# Substitutions in a nanobody directed at a Caulobacter DUF6916 protein

A tryptophan on a helix marks the site at which this nanobody is modelled on its target, a DUF6916 domain-containing protein from an unclassified Caulobacter. All structures and binding outcomes described here are computed, not measured.

Target sequence: MTLELTADLFDGHVGQTFRVGGVDLTLVLTAVERRAMQAWEAEITSRPPFTLMFRGPADAILPEGLRTLEAEGGPAYDLYIIPTHTPSTAHQNYQAVFN

Starting nanobody, numbered sequentially rather than by an antibody scheme: QVQLVESGGGLVQAGGSLRLSCAASGRSISNYRVGWFRQAPGKERDIVAAINEDGSRTYYADSVKGRFTISRDNAKNTVYLQMNSLKPEDTAVYYCNATPVNSSGYPGYSSWGQGTQVTVSS

Modelled complex:
């Protein structure tokens, strides 16, 4: 049985620091953003769509790709991380999208 | 990133049949939900049919129920739309869209094909 990743699973991690596997970089999970399903989507899936929002340092930009993110003392997740346009020079934002 | 190519469109008389194919490359389609959409000139792109990642659940717009069948063959990395009893109002460009179901191995953005024209003459 493969556990499905859901928004509820990540709510408890908001504010936590994640280590990125293979590099000297950490990200903070800042939000779990939910969207409503359209009616036709609901006929073919039961998992509501969501996006994980992360924040990292501005001076080390993690390129788009599949990353292992390990919560401190907790589980590790394999997430496809995409850097997003970030107007601040103090931070770099990222997202992982679950449709 | 998954790439999608639609095929099988063409000109057909009302009452006829066509089978559209959405061939995926670059990634396995098996972790994707796939939808067929259509767009007539001057109209918005509308959902026609959709199928979940293992094919166990499907959706059909009311206008096509009983006439269209969506199916998938994950071994061939392809999704199909069988269109029977075609009507002139089915005339449109048909697009497939593949949306990954989770981000734990796949980019979170959906992919669209280039579209294939279906024209149904009366």
């Amino acid at each position: 049985m493969t556990l499905e990743l859901t928004a509820d699973l990540f709510d408890g991690h908001v504010g936590q620091t994640f280590r990125v596997g293979g590099v000297d970089l950490t990200l903070v999970l800042t939000a779990v953003e939910r969207r409503a399903m359209q009616a036709w989507e609901a006929e073919i899936t039961s998992r509501p769509p969501f996006t994980l929002m992360f924040r990292g340092p501005a001076d080390a930009i993690l390129p788009e790709g599949l990353r292992t993110l390990e919560a401190e003392g907790g589980p590790a997740y394999d997430l496809y991380i995409i850097p997003t346009h970030t107007p601040s020079t103090a931070h770099q934002n990222y997202q992982a999208v679950f449709n | 990133q998954v790439q999608l190519v639609e095929s099988g469109g063409g000109l057909v008389q009302a009452g006829g049949s066509l089978r559209l194919s959405c061939a995926a490359s670059g990634r396995s389609i098996s972790n994707y939900r796939v939808g067929w959409f259509r767009q007539a000139p001057g109209k918005e792109r509308d959902i026609v049919a959709a199928i979940n990642e293992d094919g166990s659940r499907t959706y059909y717009a009311d206008s096509v129920k009983g006439r269209f069948t969506i199916s998938r063959d994950n071994a061939k990395n392809t999704v199909y739309l069988q269109m029977n009893s075609l009507k002139p109002e089915d005339t449109a460009v048909y697009y497939c869209n593949a949306t990954p179901v989770n981000s734990s191995g796949y980019p979170g953005y959906s992919s669209w094909g280039q579209g294939t024209q279906v024209t149904v003459s009366s």

Binder F37, I47, A50 and Y59 surround that tryptophan, target W40. CDR1 and CDR2 meet target I44 nearby, while CDR3 reaches the strands bearing target Y80 and F98.

## 1. Y59S and S103D

Binder Y59 in CDR2 rests against target W40 and E43, while S103 in CDR3 contacts target F98 and hydrogen-bonds to the Y80 backbone. Y59S with S103D probably makes no real difference to predicted affinity, and the starting sequence remains the working design. S59 keeps the packing and adds a hydrogen bond to target E43. D103 makes little contact, but binder S104 now pairs with the target Y80 backbone, which may compensate.

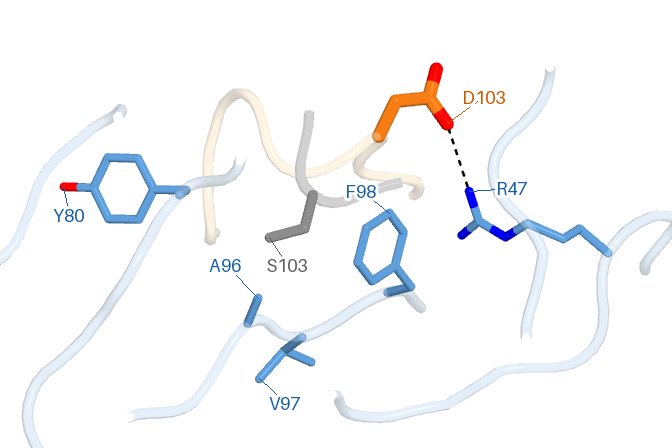
S103D near target R47, Y80 and F98, with the old side chain gray, the new one orange and target residues blue. The close-ups each come from a single predicted structure, whose polar contacts are dashed; the text goes by what most predictions agree on, which may be fewer bonds.

## 2. R33L and Y109N

Binder R33 in CDR1 lies against target I44 and T45, hydrogen-bonding to T45 and the N99 backbone; Y109 in CDR3 contacts target I82. The mutant bearing R33L and Y109N is predicted to bind less well than the working design and is dropped. L33 retains only target I44, and N109 has no stable partner. Either loss could be responsible.

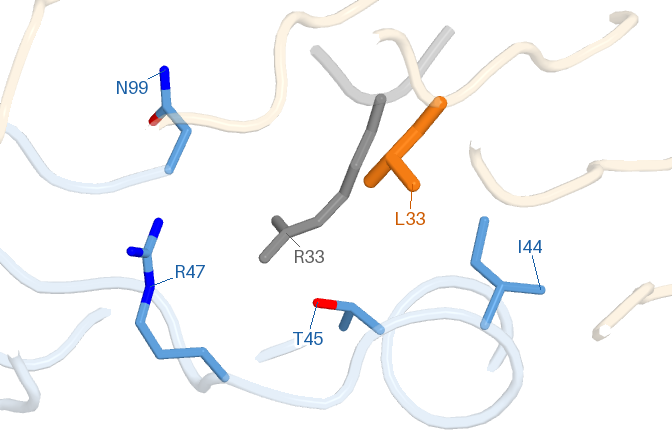
R33L with target I44, T45, R47 and N99.

## 3. N52Y and P107L

Binder N52 in CDR2 touches target I44, and P107 in CDR3 sits against target Y80. For N52Y with P107L, the computed verdict is much weaker binding, and neither is kept. The mutant cannot be placed reliably, so contacts offer no explanation. Crowding by larger side chains is one possibility.

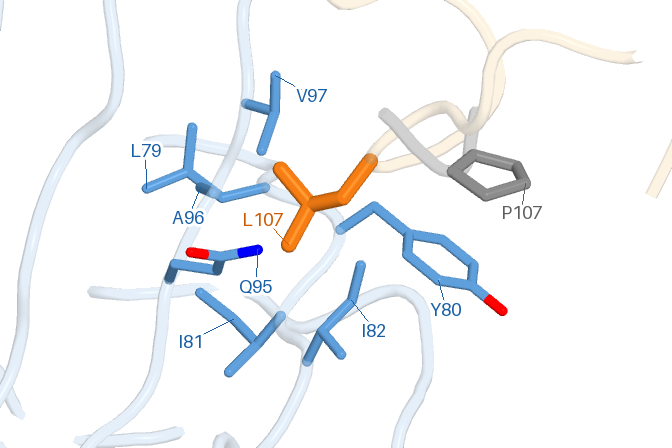
P107L, overlaid on the earlier design's pose, with target Y80, I82 and V97.

## 4. I51H

Binder I51 in CDR2 only grazes target I44. The prediction places I51H level with the working design, which stays unchanged. Histidine is equally peripheral, probably explaining the tolerance. Elsewhere, binder R33 trades its contacts with target T45 for a salt bridge to target E41.

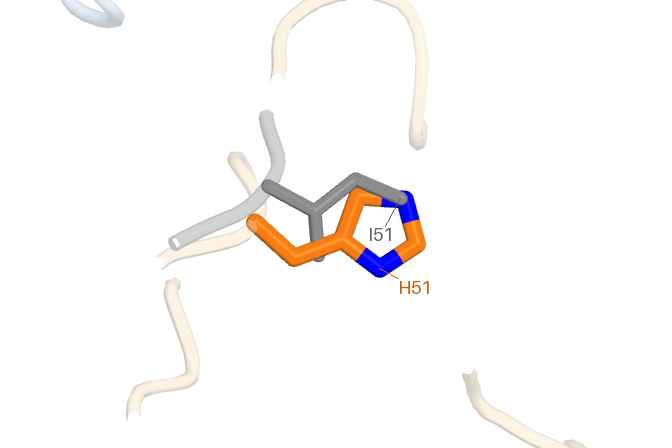
I51H, with no target residue close enough to be drawn.

## 5. R57Y

Binder R57 in CDR2 leans on target I44 and hydrogen-bonds to the E43 backbone. Modelling indicates that R57Y leaves binding about the same, and it is not adopted. Tyrosine keeps the I44 contact without the hydrogen bond, suggesting that this bond is dispensable.

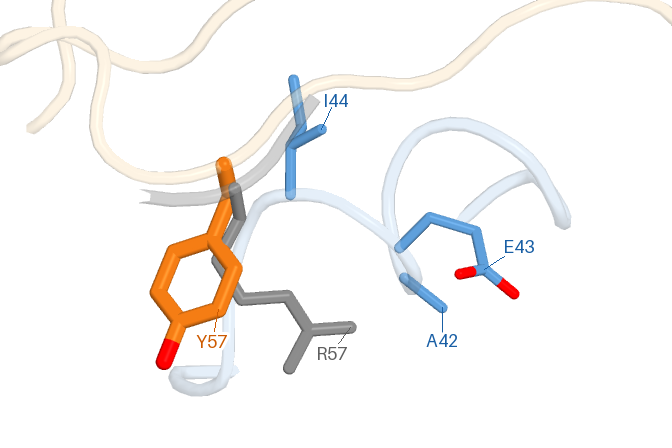
R57Y with target A42, E43 and I44.

## 6. R33E and N52Q

Binder R33 and N52 share target I44, and R33 also sits near the positively charged target R47. R33E with N52Q reads as a large loss in predicted affinity and is discarded. No dependable complex emerges to show why. Glutamate might have relieved the repulsion, but any such benefit appears outweighed by disruption at one or both positions.

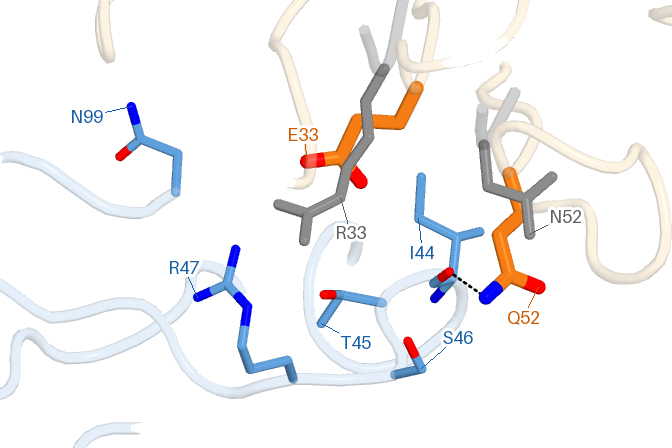
R33E and N52Q with target I44, T45, R47 and N99.

## 7. Y106G

Binder Y106 in CDR3 makes only glancing contact with target Y80. The binder bearing Y106G is expected to hold the target better and becomes the working design. Binder G106 and S104 form backbone hydrogen bonds with target V97 and Y80, respectively. Replacing a little-used ring with flexible glycine plausibly lets the loop settle against the strands.

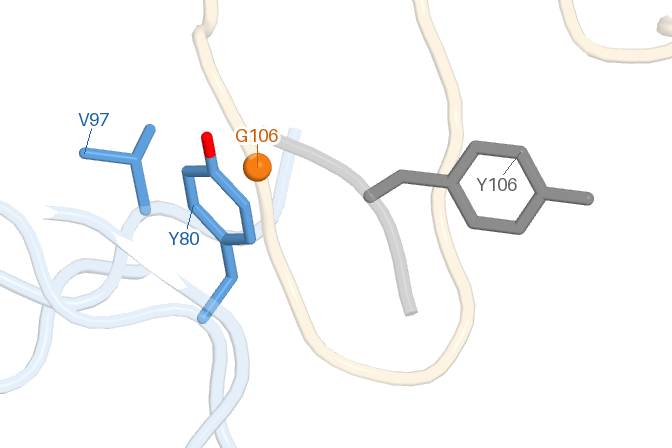
Y106G with target Y80 and V97.

## 8. R33F and G108L

Binder R33 contacts target I44 and the N99 backbone, while the backbone of G108 in CDR3 also bonds to target N99. With R33F and G108L, predicted binding worsens greatly, and the pair is rejected. F33 lies against target W40 and I44, but L108 disengages and the backbone pairing with target Y80 and V97 disappears. Leucine may distort CDR3, although this mutant does not separate the substitutions.

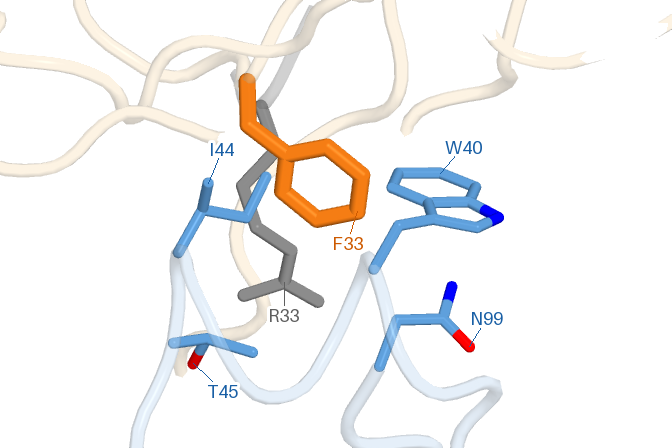
R33F with target W40, I44, T45 and N99.

## 9. P100G and S103N

In CDR3, binder P100 brushes target N99, and S103 now only skims target L5 and F98. P100G with S103N ranks alongside the working design in predicted binding and is not retained. The G100 backbone bonds to target N99, while N103 contacts target Y80 and F98 and bonds to the Y80 and V97 backbones. Binder S104 and G106 lose their hydrogen bonds, perhaps cancelling these gains.

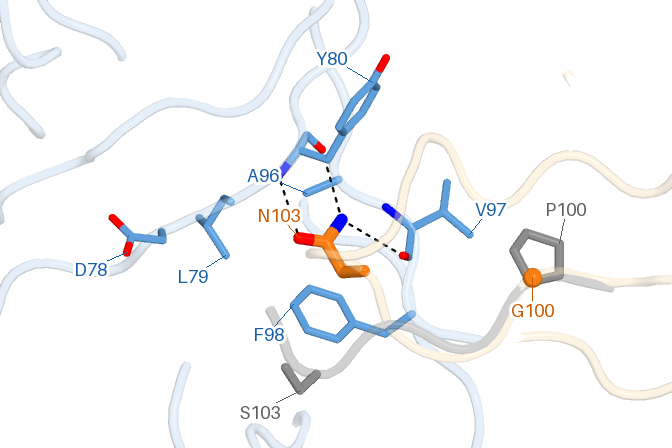
S103N and P100G, with the old binder overlaid on the new pose, near target Y80, V97 and F98.

## 10. R57K

Binder R57 at this stage simply rests on target I44. In the model, R57K leaves the interface intact and binding similar, so arginine stays. Lysine makes the same contact. Arginine, lysine and tyrosine all offer nonpolar surface, which may be all that this isoleucine needs.

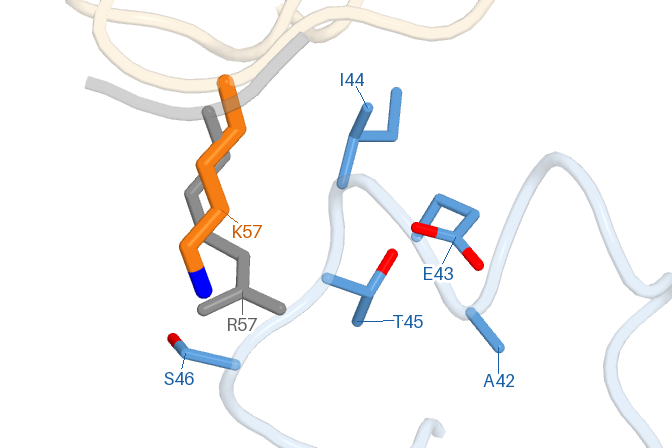
R57K with target E43, I44 and T45.

## 11. V101S and G108S

Binder V101 in CDR3 lightly touches target R47 and N99, and the G108 backbone bonds to target N99. V101S with G108S probably costs affinity, according to the prediction, and is set aside. The S101 backbone bonds to target R47, and S108 keeps the N99 bond while touching target V97. However, binder S104 and G106 lose their bonds to the strands. A side chain at position 108 may displace the loop, though losing valine could also matter.

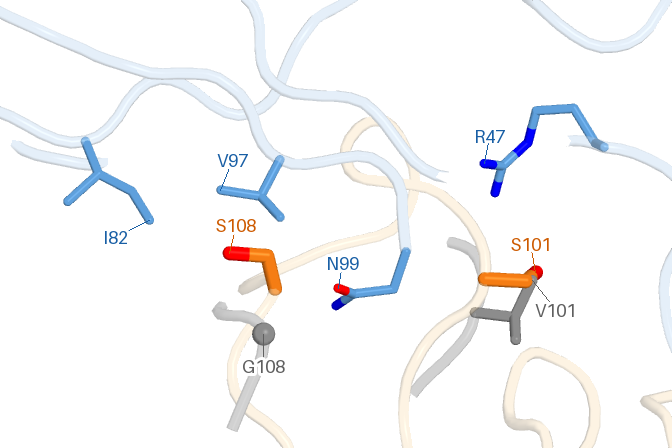
G108S and V101S with target R47, I82, V97 and N99.

## 12. G105M

Binder G105 in CDR3 lies at the fringe of target Y80, V97 and F98. The G105M mutant is predicted to bind about as well as the working design, which is retained. Methionine finds no lasting contact. Binder S104 and G106 lose their bonds while V101 bonds to target R47 and S103 to target Y80, suggesting that the loop has comparable alternative arrangements.

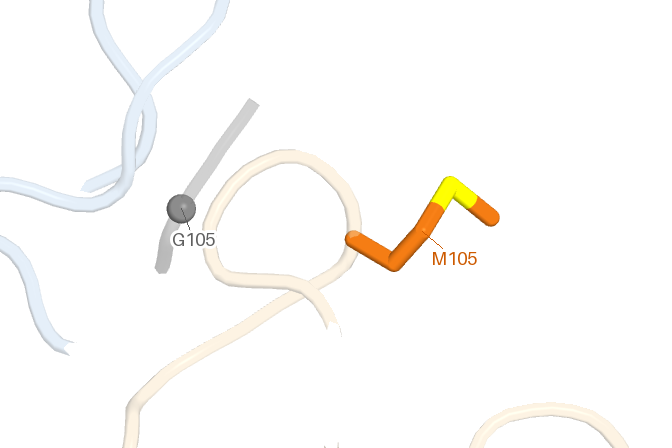
G105M, with the old binder overlaid on the new pose and no target residue close enough to be drawn.

## 13. G106L and P107L

Binder G106 pairs with the target V97 backbone, and P107 rests on target Y80. The modelled verdict on G106L with P107L is sharply reduced binding, and neither is carried forward. Both leucines scarcely reach the target, and hydrogen bonds from binder S104 and G108 vanish. The glycine–proline segment may support a loop shape that a pair of leucines cannot.

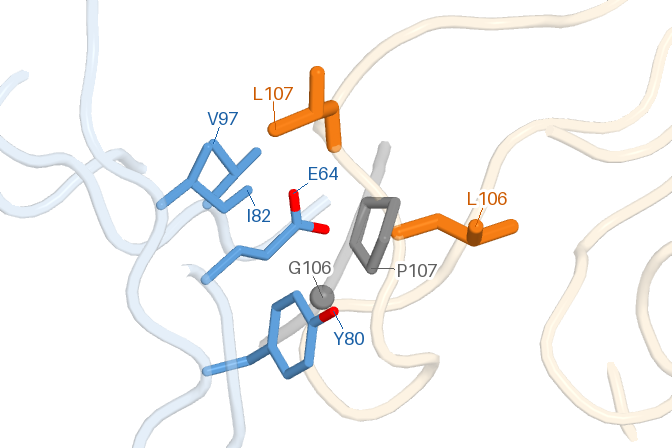
P107L and G106L with target E64, Y80, I82 and V97.

## 14. P100G and N102G

Binder P100 has marginal contact with target N99, as does N102 in CDR3 with target R47 and F98. Computed binding puts P100G with N102G above the working design, which this mutant replaces. The G100 and V101 backbones bond to target N99, and V101 also to target R47, while binder S104 and G106 release their bonds. G102 itself hardly touches the target. Added flexibility may improve the backbone fit, but neither substitution is tested alone.

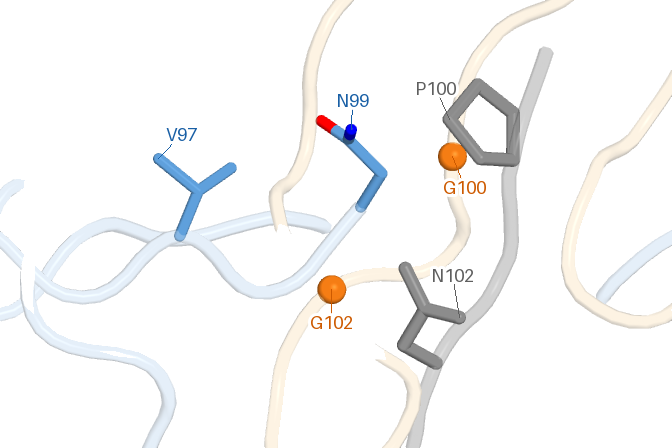
P100G and N102G with target V97 and N99.

## 15. S104I

Binder S104 in CDR3 now sits against target D78. The model indicates that S104I weakens the interface, so serine is kept. Isoleucine adds contact with target L66, while binder N52 loses target I44. A branched hydrophobic group beside the charged aspartate may be unfavorable, though the contacts do not settle this.

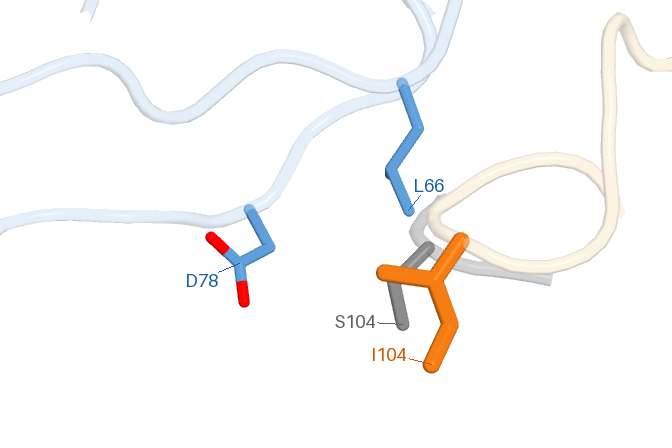
S104I with target L66 and D78.

## 16. S103N and S104P

Binder S103 pairs through its backbone with target Y80 and V97 and touches F98, while S104 contacts target D78. S103N with S104P reads as a probable gain in predicted affinity and becomes the working design. N103 nestles against target L79, Y80 and F98. Its side chain bonds to the target Y80 and V97 backbones, and its own backbone to R47 and V97. P104 makes little contact but may stiffen the loop around the asparagine. Because S103N brings no net gain in mutant 9, its context probably matters.

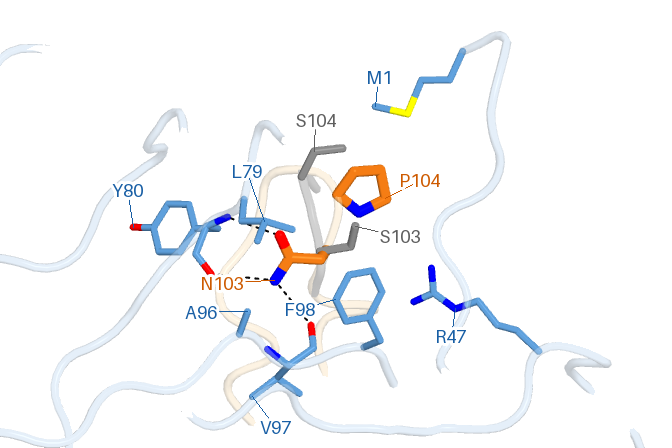
S103N and S104P with target R47, L79, Y80, V97 and F98.

## 17. R33F

Binder R33 lies against target I44 and T45, near R47, and bonds to the N99 backbone. The binder bearing R33F alone is expected to bind about as well as the working design, so arginine remains. Phenylalanine covers target I44, T45 and N99, suggesting that broad packing can stand in for the hydrogen bond. This points toward G108L as the liability in mutant 8, although the background differs.

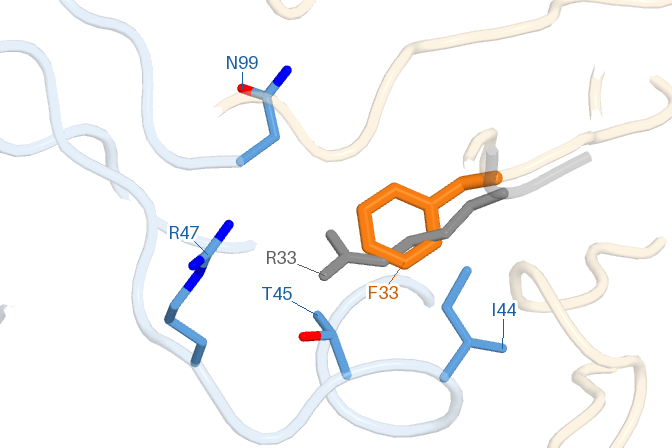
R33F with target I44, T45, R47 and N99.

## The final design and what the target favors

The best design is mutant 16, carrying P100G, N102G, S103N, S104P and Y106G. It is predicted to bind far better than the starting nanobody, with a confidently modelled interface.

Final sequence: QVQLVESGGGLVQAGGSLRLSCAASGRSISNYRVGWFRQAPGKERDIVAAINEDGSRTYYADSVKGRFTISRDNAKNTVYLQMNSLKPEDTAVYYCNATGVGNPGGPGYSSWGQGTQVTVSS

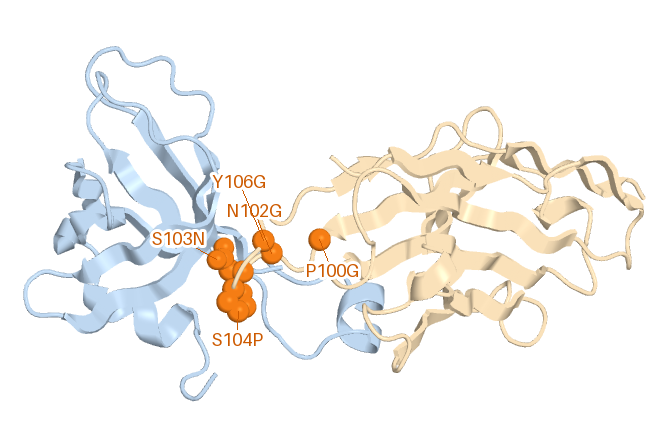
The final complex, with the target pale blue, the binder pale orange and side chains that differ from the start as orange spheres.

At the target helix, the predictions favor nonpolar cover. Binder F37, I47 and A50, which are never varied, enclose target W40, while R33, N52 and R57 meet target I44. Position 33 accepts arginine or phenylalanine, both large enough to reach target N99 as well. Position 57 tolerates lysine or tyrosine, and position 59 appears to tolerate serine.

At the target strands and adjoining loops, the predictions favor a CDR3 that binds largely through backbone hydrogen bonds. The preferred loop has glycine at 100, 102, 106 and 108, and asparagine at 103 reaching the target Y80 and V97 backbones, followed by proline. Binder P107 covers target Y80, and Y109 meets target E64 and I82.

The predictions disfavor isoleucine at binder position 104. Enlarging N52, placing leucine at 106 or 107, or adding a side chain at 108 also looks risky, as do R33E, R33L, V101S and Y109N, although all of these are seen only in paired substitutions.